# Side-chain substitutions in a minibinder for a RelE/ParE family toxin

Target sequence: MRIVWTGPAEADLGVTDDYWAQYSEESADAMLLRIHSAAAFLTGMPHAGQRLEDTAARKWTVRGTNYVLLYRVIGERLDILRVHHAAEDWRTFPE

Starting binder sequence: SLIEKLENIIEQLKVIKEMYDKLKAAAAKGDIEKAKVTLEQLIDAMENLADNMDDFLEDLKAQ

In silico complex, binder last:
């Protein structure tokens, strides 16, 4: 199964990288690795995510983070639509 | 609908069962590294299921 990162999802990865790079390059690399590893897992278990009502999209929370992958499955393609930071955590900054 | 939300939960349970079977198979073969990875993924799936069940409970409370 092939992973395709949409334009918005690629932009979300850039925002994520920029945010964590403020603390260290190591933190940013680690977070991106966790996100990419979650996407790779979904290629083996594409129905593991919660299906969103009235859409073909599913959501998957990346364990131990506040990131949620929004994705869909089209044949042999897994499209990552967004990499979203949960709204509650988005409003509370690390200190 | 409530039924669609229940079917969503059941689908996640079916995934968890499949992953548990893979964990058992790895353990039976003594493949410790595969067992560790599979268990981590199973825990991830269980946490996502718990979140989904919490969402369903909130919807029921709003009835």

The target was a RelE/ParE family toxin from a type II toxin-antitoxin system of Sphingomonas naphthae, and the binder was a helical protein of 63 residues. All structures and binding outcomes described here were computed, not measured.

The site on the target combined nonpolar residues (F41, M45, A48 and W60) with polar and charged ones, including Q50, R51, E53, R58, K59 and R63. Binder helix 1 ran along the target loop containing M45 to E53, while helix 2 mainly faced target K59 to R63. Each mutant was made from, and compared with, the best design so far, called the reference.

## 1. A45F

Under A45F, predicted affinity for the target went down. Binder A45, on helix 2, had only grazed target W60. Phenylalanine packed against target A48 and W60, but binder N8, V15 and D44 each lost a packing partner, suggesting that the ring was too bulky to fit without disturbing the interface.

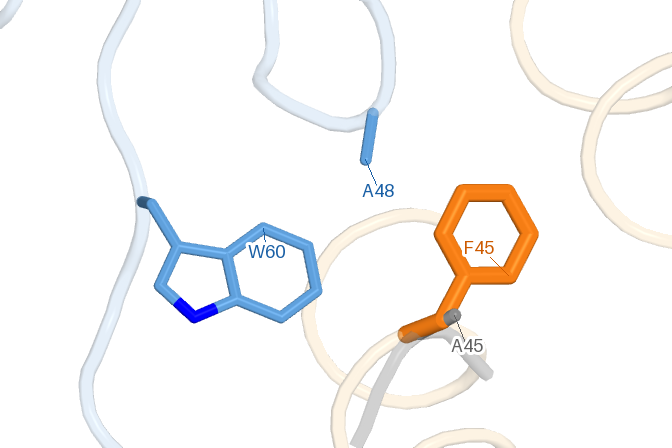
A45F beside target A48 and W60, with the old side chain gray, the new one orange and target residues blue. Throughout, dashed lines are the polar contacts of just the one model drawn; the text counts only contacts that most of the models share.

## 2. N48H

The next mutation was N48H, and the mutant was predicted to bind far more loosely than the reference. Binder N48, on helix 2, had rested against target W60 and T61 and hydrogen-bonded to the T61 backbone. The histidine could not be placed reliably. Its larger ring may have been unable to reproduce the amide's close fit.

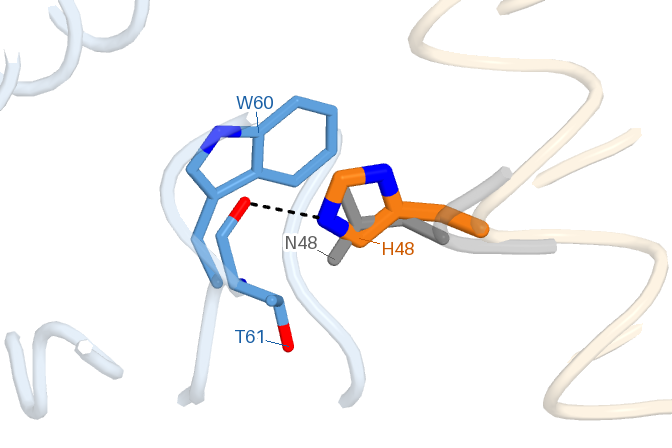
N48H with target W60 and T61.

## 3. L57K

Set against the reference, L57K was equivalent in predicted binding. Neither leucine nor lysine at this helix 2 position kept contact with the target. A salt bridge appeared between binder E40 and target R63 without evident benefit, and the starting design remained the reference.

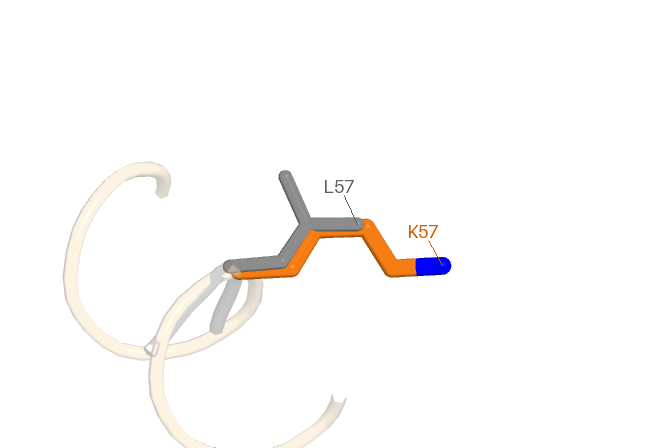
L57K, with no target residue near enough to be drawn.

## 4. A45V

In the presence of A45V, modelled binding appeared enhanced. Where alanine had merely brushed target W60, valine packed against both F41 and W60, although binder E11 lost its packing with target H47. Together with A45F, this suggested a space that suited a modest nonpolar side chain but not a large ring. The mutant became the reference.

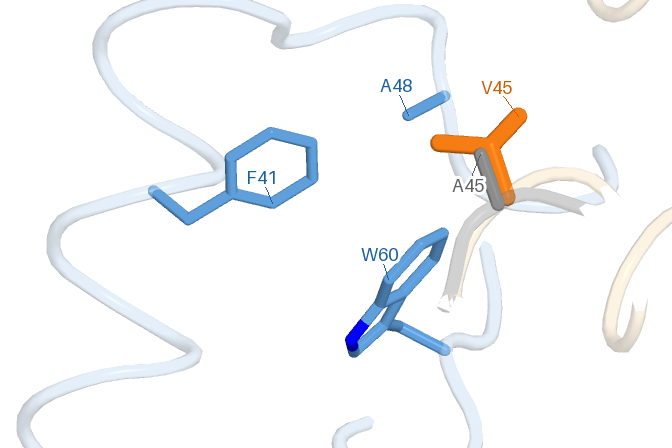
A45V with target F41, A48 and W60.

## 5. E7Q

Predicted binding after E7Q was weaker. Neither side chain at this helix 1 position made a lasting target contact. Elsewhere, binder K5 lost a salt bridge with target E53, and binder M19 lost its packing against target M45. Because glutamine is about the size of glutamate, the missing charge was a plausible cause.

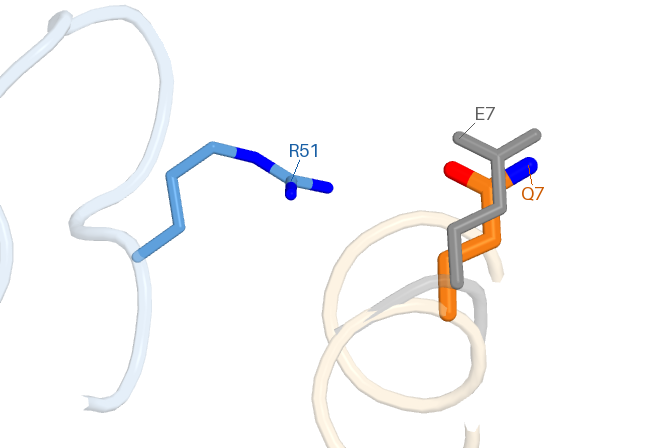
E7Q with target R51.

## 6. E7D

As for E7D, the mutant was predicted to bind just like the reference. Aspartate also formed no persistent target contact, but it retained the negative charge. The contrast with E7Q suggested a longer-range attraction to basic target residues such as R51. The reference kept E7.

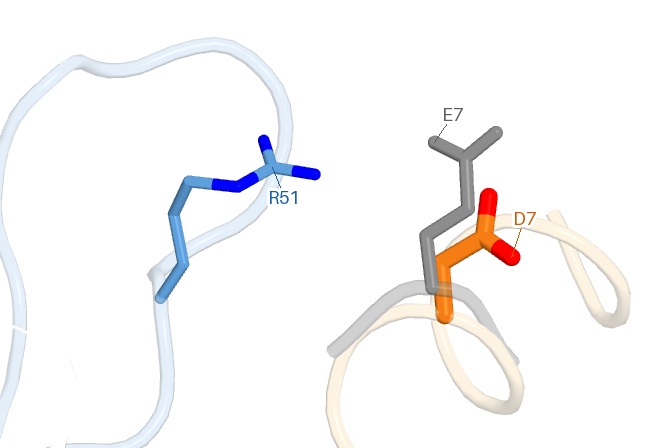
E7D with target R51.

## 7. E11L

Under E11L, computed affinity fell. Binder E11, on helix 1, had formed a salt bridge with target R58, whereas leucine only skimmed target H47 and R58. The mutation apparently gave up a charge pair for very little nonpolar packing.

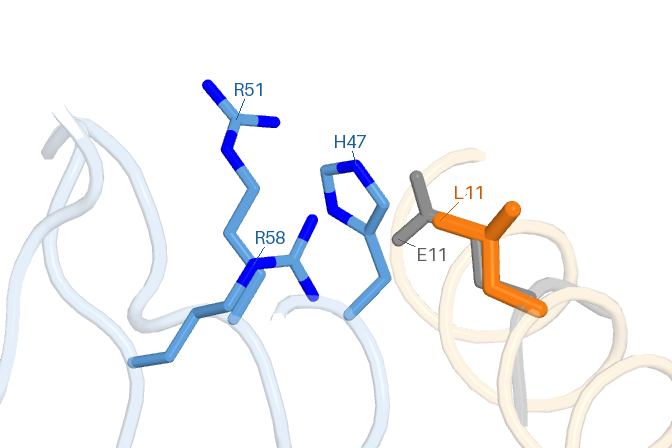
E11L with target H47, R51 and R58.

## 8. N8Q

When N8Q was evaluated, the prediction was a looser binder than the reference. Binder N8, on helix 1, had packed against target Q50 and R51 and hydrogen-bonded to the R51 backbone. Glutamine preserved the R51 interactions but no longer lay against Q50. Its extra methylene may have made it an awkward fit so close to the target loop.

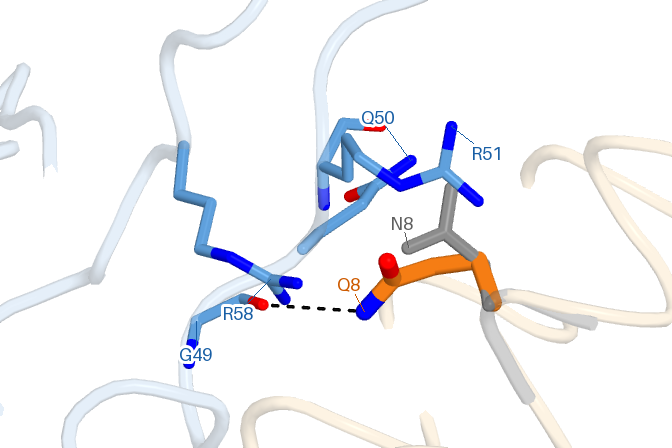
N8Q with target G49, Q50, R51 and R58.

## 9. Q12M

Compared with the reference, Q12M was equivalent in modelled affinity. On helix 1, a hydrogen bond to the target A48 backbone gave way to packing against the same residue. Binder N8 and D55 gained hydrogen bonds to target G49 and Q50, respectively, while binder S1 and N52 lost theirs to target E53 and Q50. A like-charge approach between binder E4 and target E53 also disappeared. These changes seemed to cancel, and the mutation was not kept.

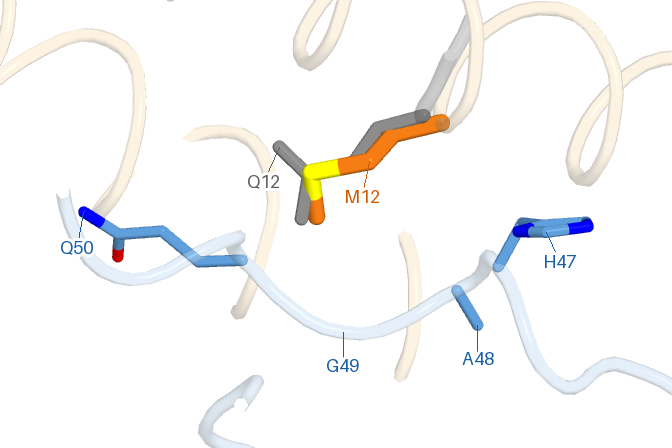
Q12M with target H47, A48, G49 and Q50.

## 10. N8D

With N8D present, predicted binding appeared unaffected. Aspartate kept the packing and backbone hydrogen bond with target R51 and formed a salt bridge with target R58, but binder E11 lost its own bridge to that arginine. Binder D55 gained a hydrogen bond to target Q50. Like glutamine, aspartate did not pack against Q50, so that loss alone was unlikely to explain N8Q; side-chain length fitted both results better. The reference kept N8.

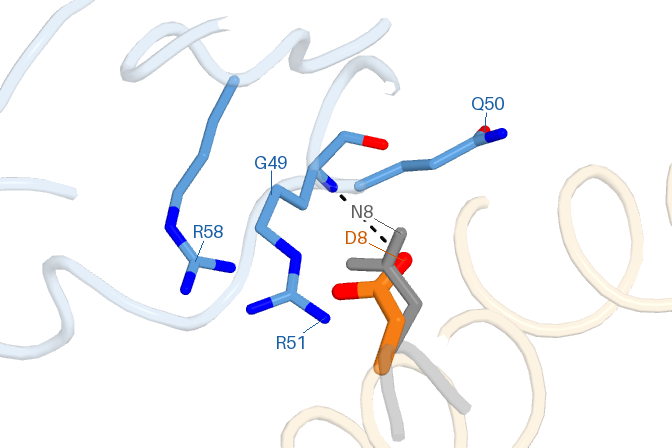
N8D with target G49, Q50, R51 and R58.

## 11. I43V

Computed binding after I43V was the same. Both side chains packed against target R63 from helix 2, suggesting that isoleucine's extra carbon was dispensable. Binder N8 lost its packing with target Q50 at no apparent cost. The mutation was not carried forward.

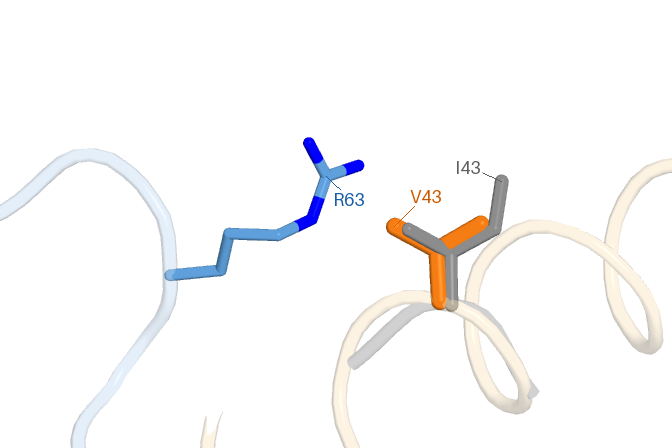
I43V with target R63.

## 12. M19V

In the case of M19V, the binder was predicted to hold the target more tightly. On helix 1, valine packed against target F41 and M45 just as methionine had, so the contacts did not explain the gain. One possibility was that the shorter, stiffer side chain surrendered less freedom on binding. M19V joined A45V in the reference.

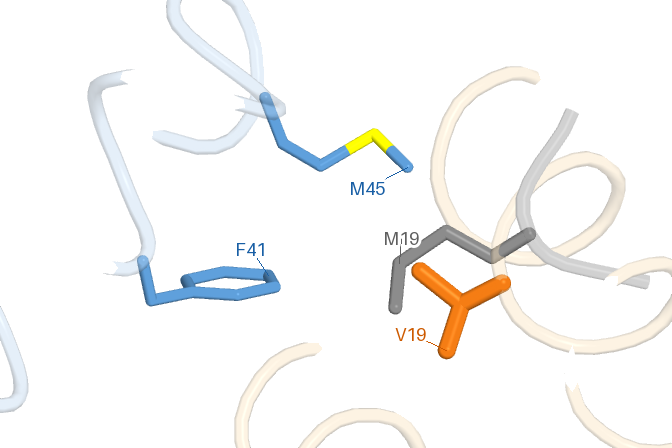
M19V with target F41 and M45.

## 13. E11R

Under E11R, expected affinity dropped. In the current reference, binder E11 formed salt bridges with target R51 and R58. Arginine instead placed a positive charge beside R58, and binder V19 lost its packing against target M45. Read alongside E11L, this pointed to a preference for an acidic residue here.

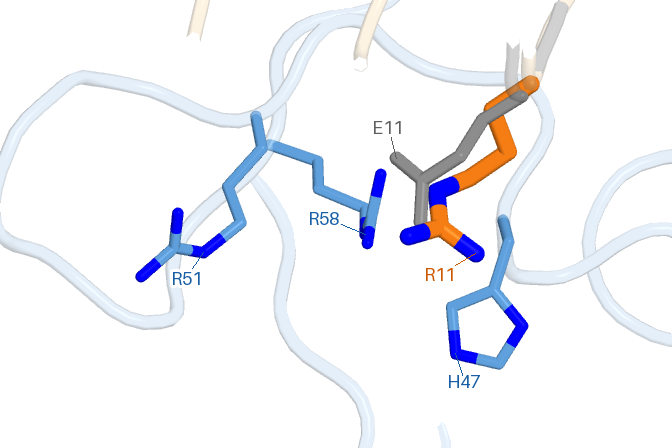
E11R with target H47, R51 and R58.

## 14. D55M

Evaluation of D55M gave a binder predicted to be as tight as the reference. Binder D55, on helix 2, had formed a salt bridge with target K59, while methionine made only glancing contact with target Q50 and K59. The bridge probably contributed little, as is common when water competes for charged groups. The reference kept D55.

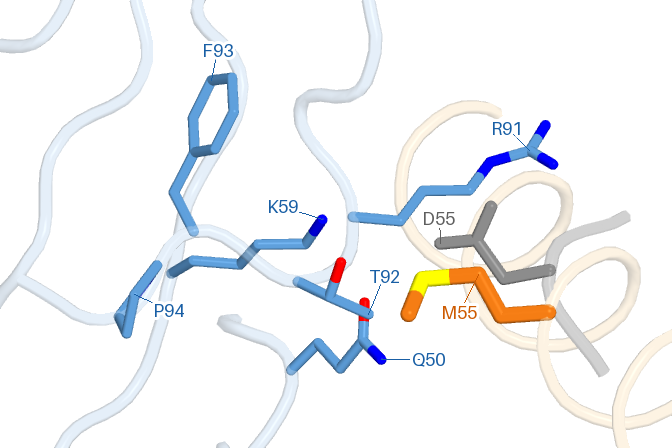
D55M with target Q50, K59 and R91 to P94.

## 15. D44A

Relative to the reference, D44A was stronger in predicted binding. Alanine on helix 2 retained the packing against target W60 and R63 but gave up the salt bridge to R63, which binder E47 now supplied. Binder E4 no longer sat close to the like charges of target E53 and D54, although binder D59 approached E53 and binder S1 lost its hydrogen bond to it.

Alanine favors helices and is easier to remove from water than aspartate, and either property may have helped. D44A was added to the reference.

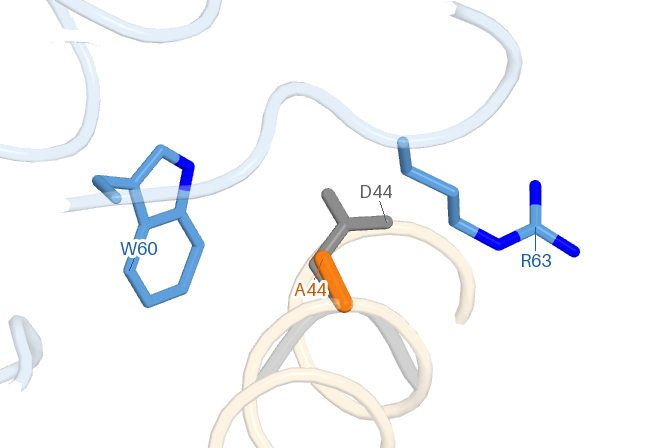
D44A with target W60 and R63.

## 16. V15I

In the presence of V15I, modelled binding appeared diminished. Both side chains packed against target M45 and A48 from helix 1, but in the mutant, binder V19 no longer lay against M45. The added carbon may have crowded a patch that valine already filled.

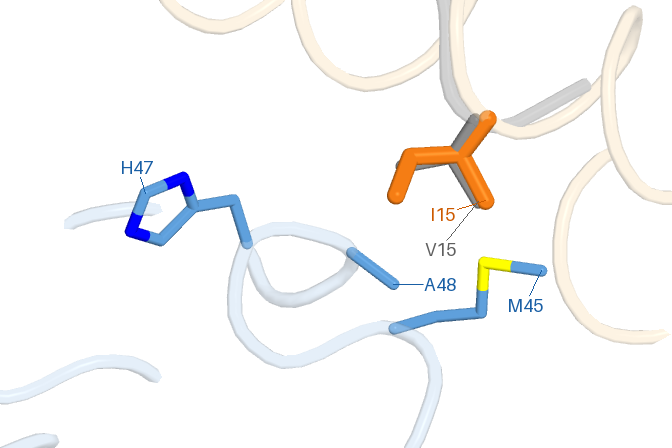
V15I with target M45, H47 and A48.

## 17. K22Q

Predicted binding after K22Q was unchanged. Binder K22, on helix 1, had rested against target M45, which glutamine scarcely reached. That contact therefore seemed to matter little, and the mutation was not adopted.

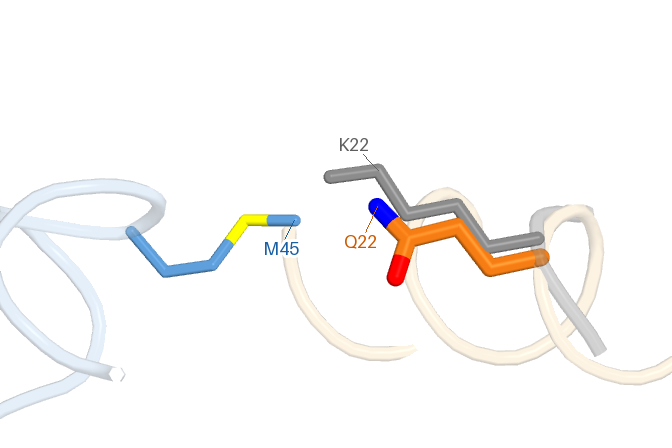
K22Q with target M45.

## 18. E7F

As for E7F, the mutant was expected to bind more loosely. Like glutamate, phenylalanine found no stable partner on the target. The backbone of binder S1 gained a hydrogen bond to target E53, while binder E4 approached the like charge of target D54. Direct contacts offered no explanation, but loss of negative charge fitted the results for all three mutations at position 7.

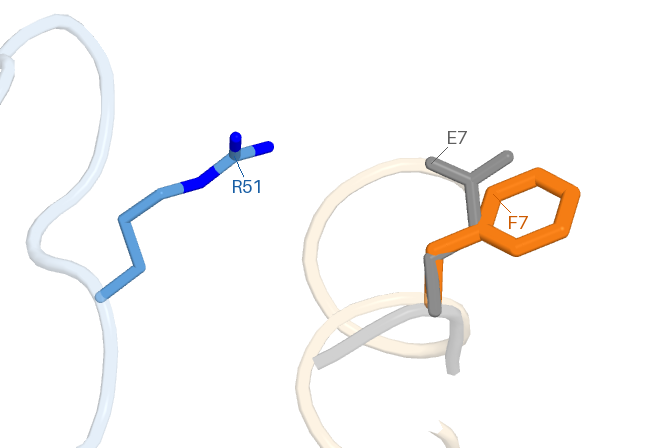
E7F with target R51.

## 19. N52L

Under N52L, predicted affinity declined. Binder N52, on helix 2, had both packed against and hydrogen-bonded to target Q50; leucine kept only the packing. Binder D55 also lost its polar links to target Q50 and K59. Target E53 exchanged its salt bridge with binder K5 for a hydrogen bond to binder S1 and a like-charge contact with binder E4. The asparagine thus appeared to support a wider polar network, and it was retained.

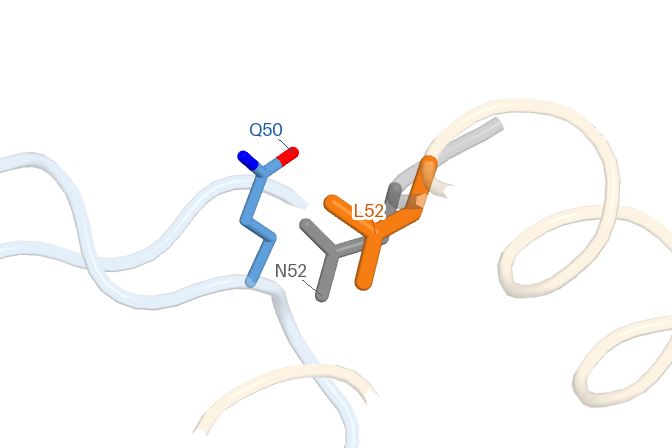
N52L with target Q50.

## The resulting design

The best design carried M19V, D44A and A45V. It was predicted to bind far better than the starting design, and its interface was modelled with confidence.

Final binder sequence: SLIEKLENIIEQLKVIKEVYDKLKAAAAKGDIEKAKVTLEQLIAVMENLADNMDDFLEDLKAQ

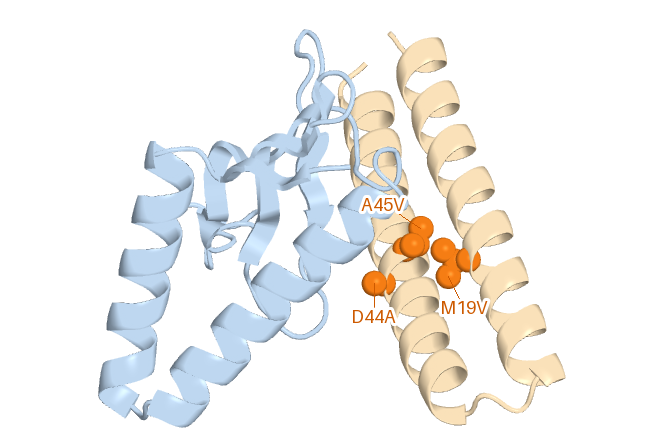
The final complex, with the target pale blue, the binder pale orange and the side chains from M19V, D44A and A45V as orange spheres.

## What the target asks of a binder

The predictions favored compact nonpolar side chains against target F41, M45, A48 and W60: valine at binder positions 15, 19 and 45, and alanine at 44. Around these, they favored short polar residues: asparagine at binder position 48 for the target T61 backbone, asparagine at 52 for target Q50, and asparagine or aspartate at 8 for the target R51 backbone. Acidic residues were preferred at binder positions 7 and 11, near target R51 and R58, even though position 7 made no lasting contact. Binder positions 12, 22, 43, 55 and 57 each tolerated the one substitution tried.

The predictions argued against extra bulk at binder positions 8 and 15, a large ring at 45, removal of the negative charge at 7 or 11, leucine in place of the amide at 52 and, most strongly, histidine at 48.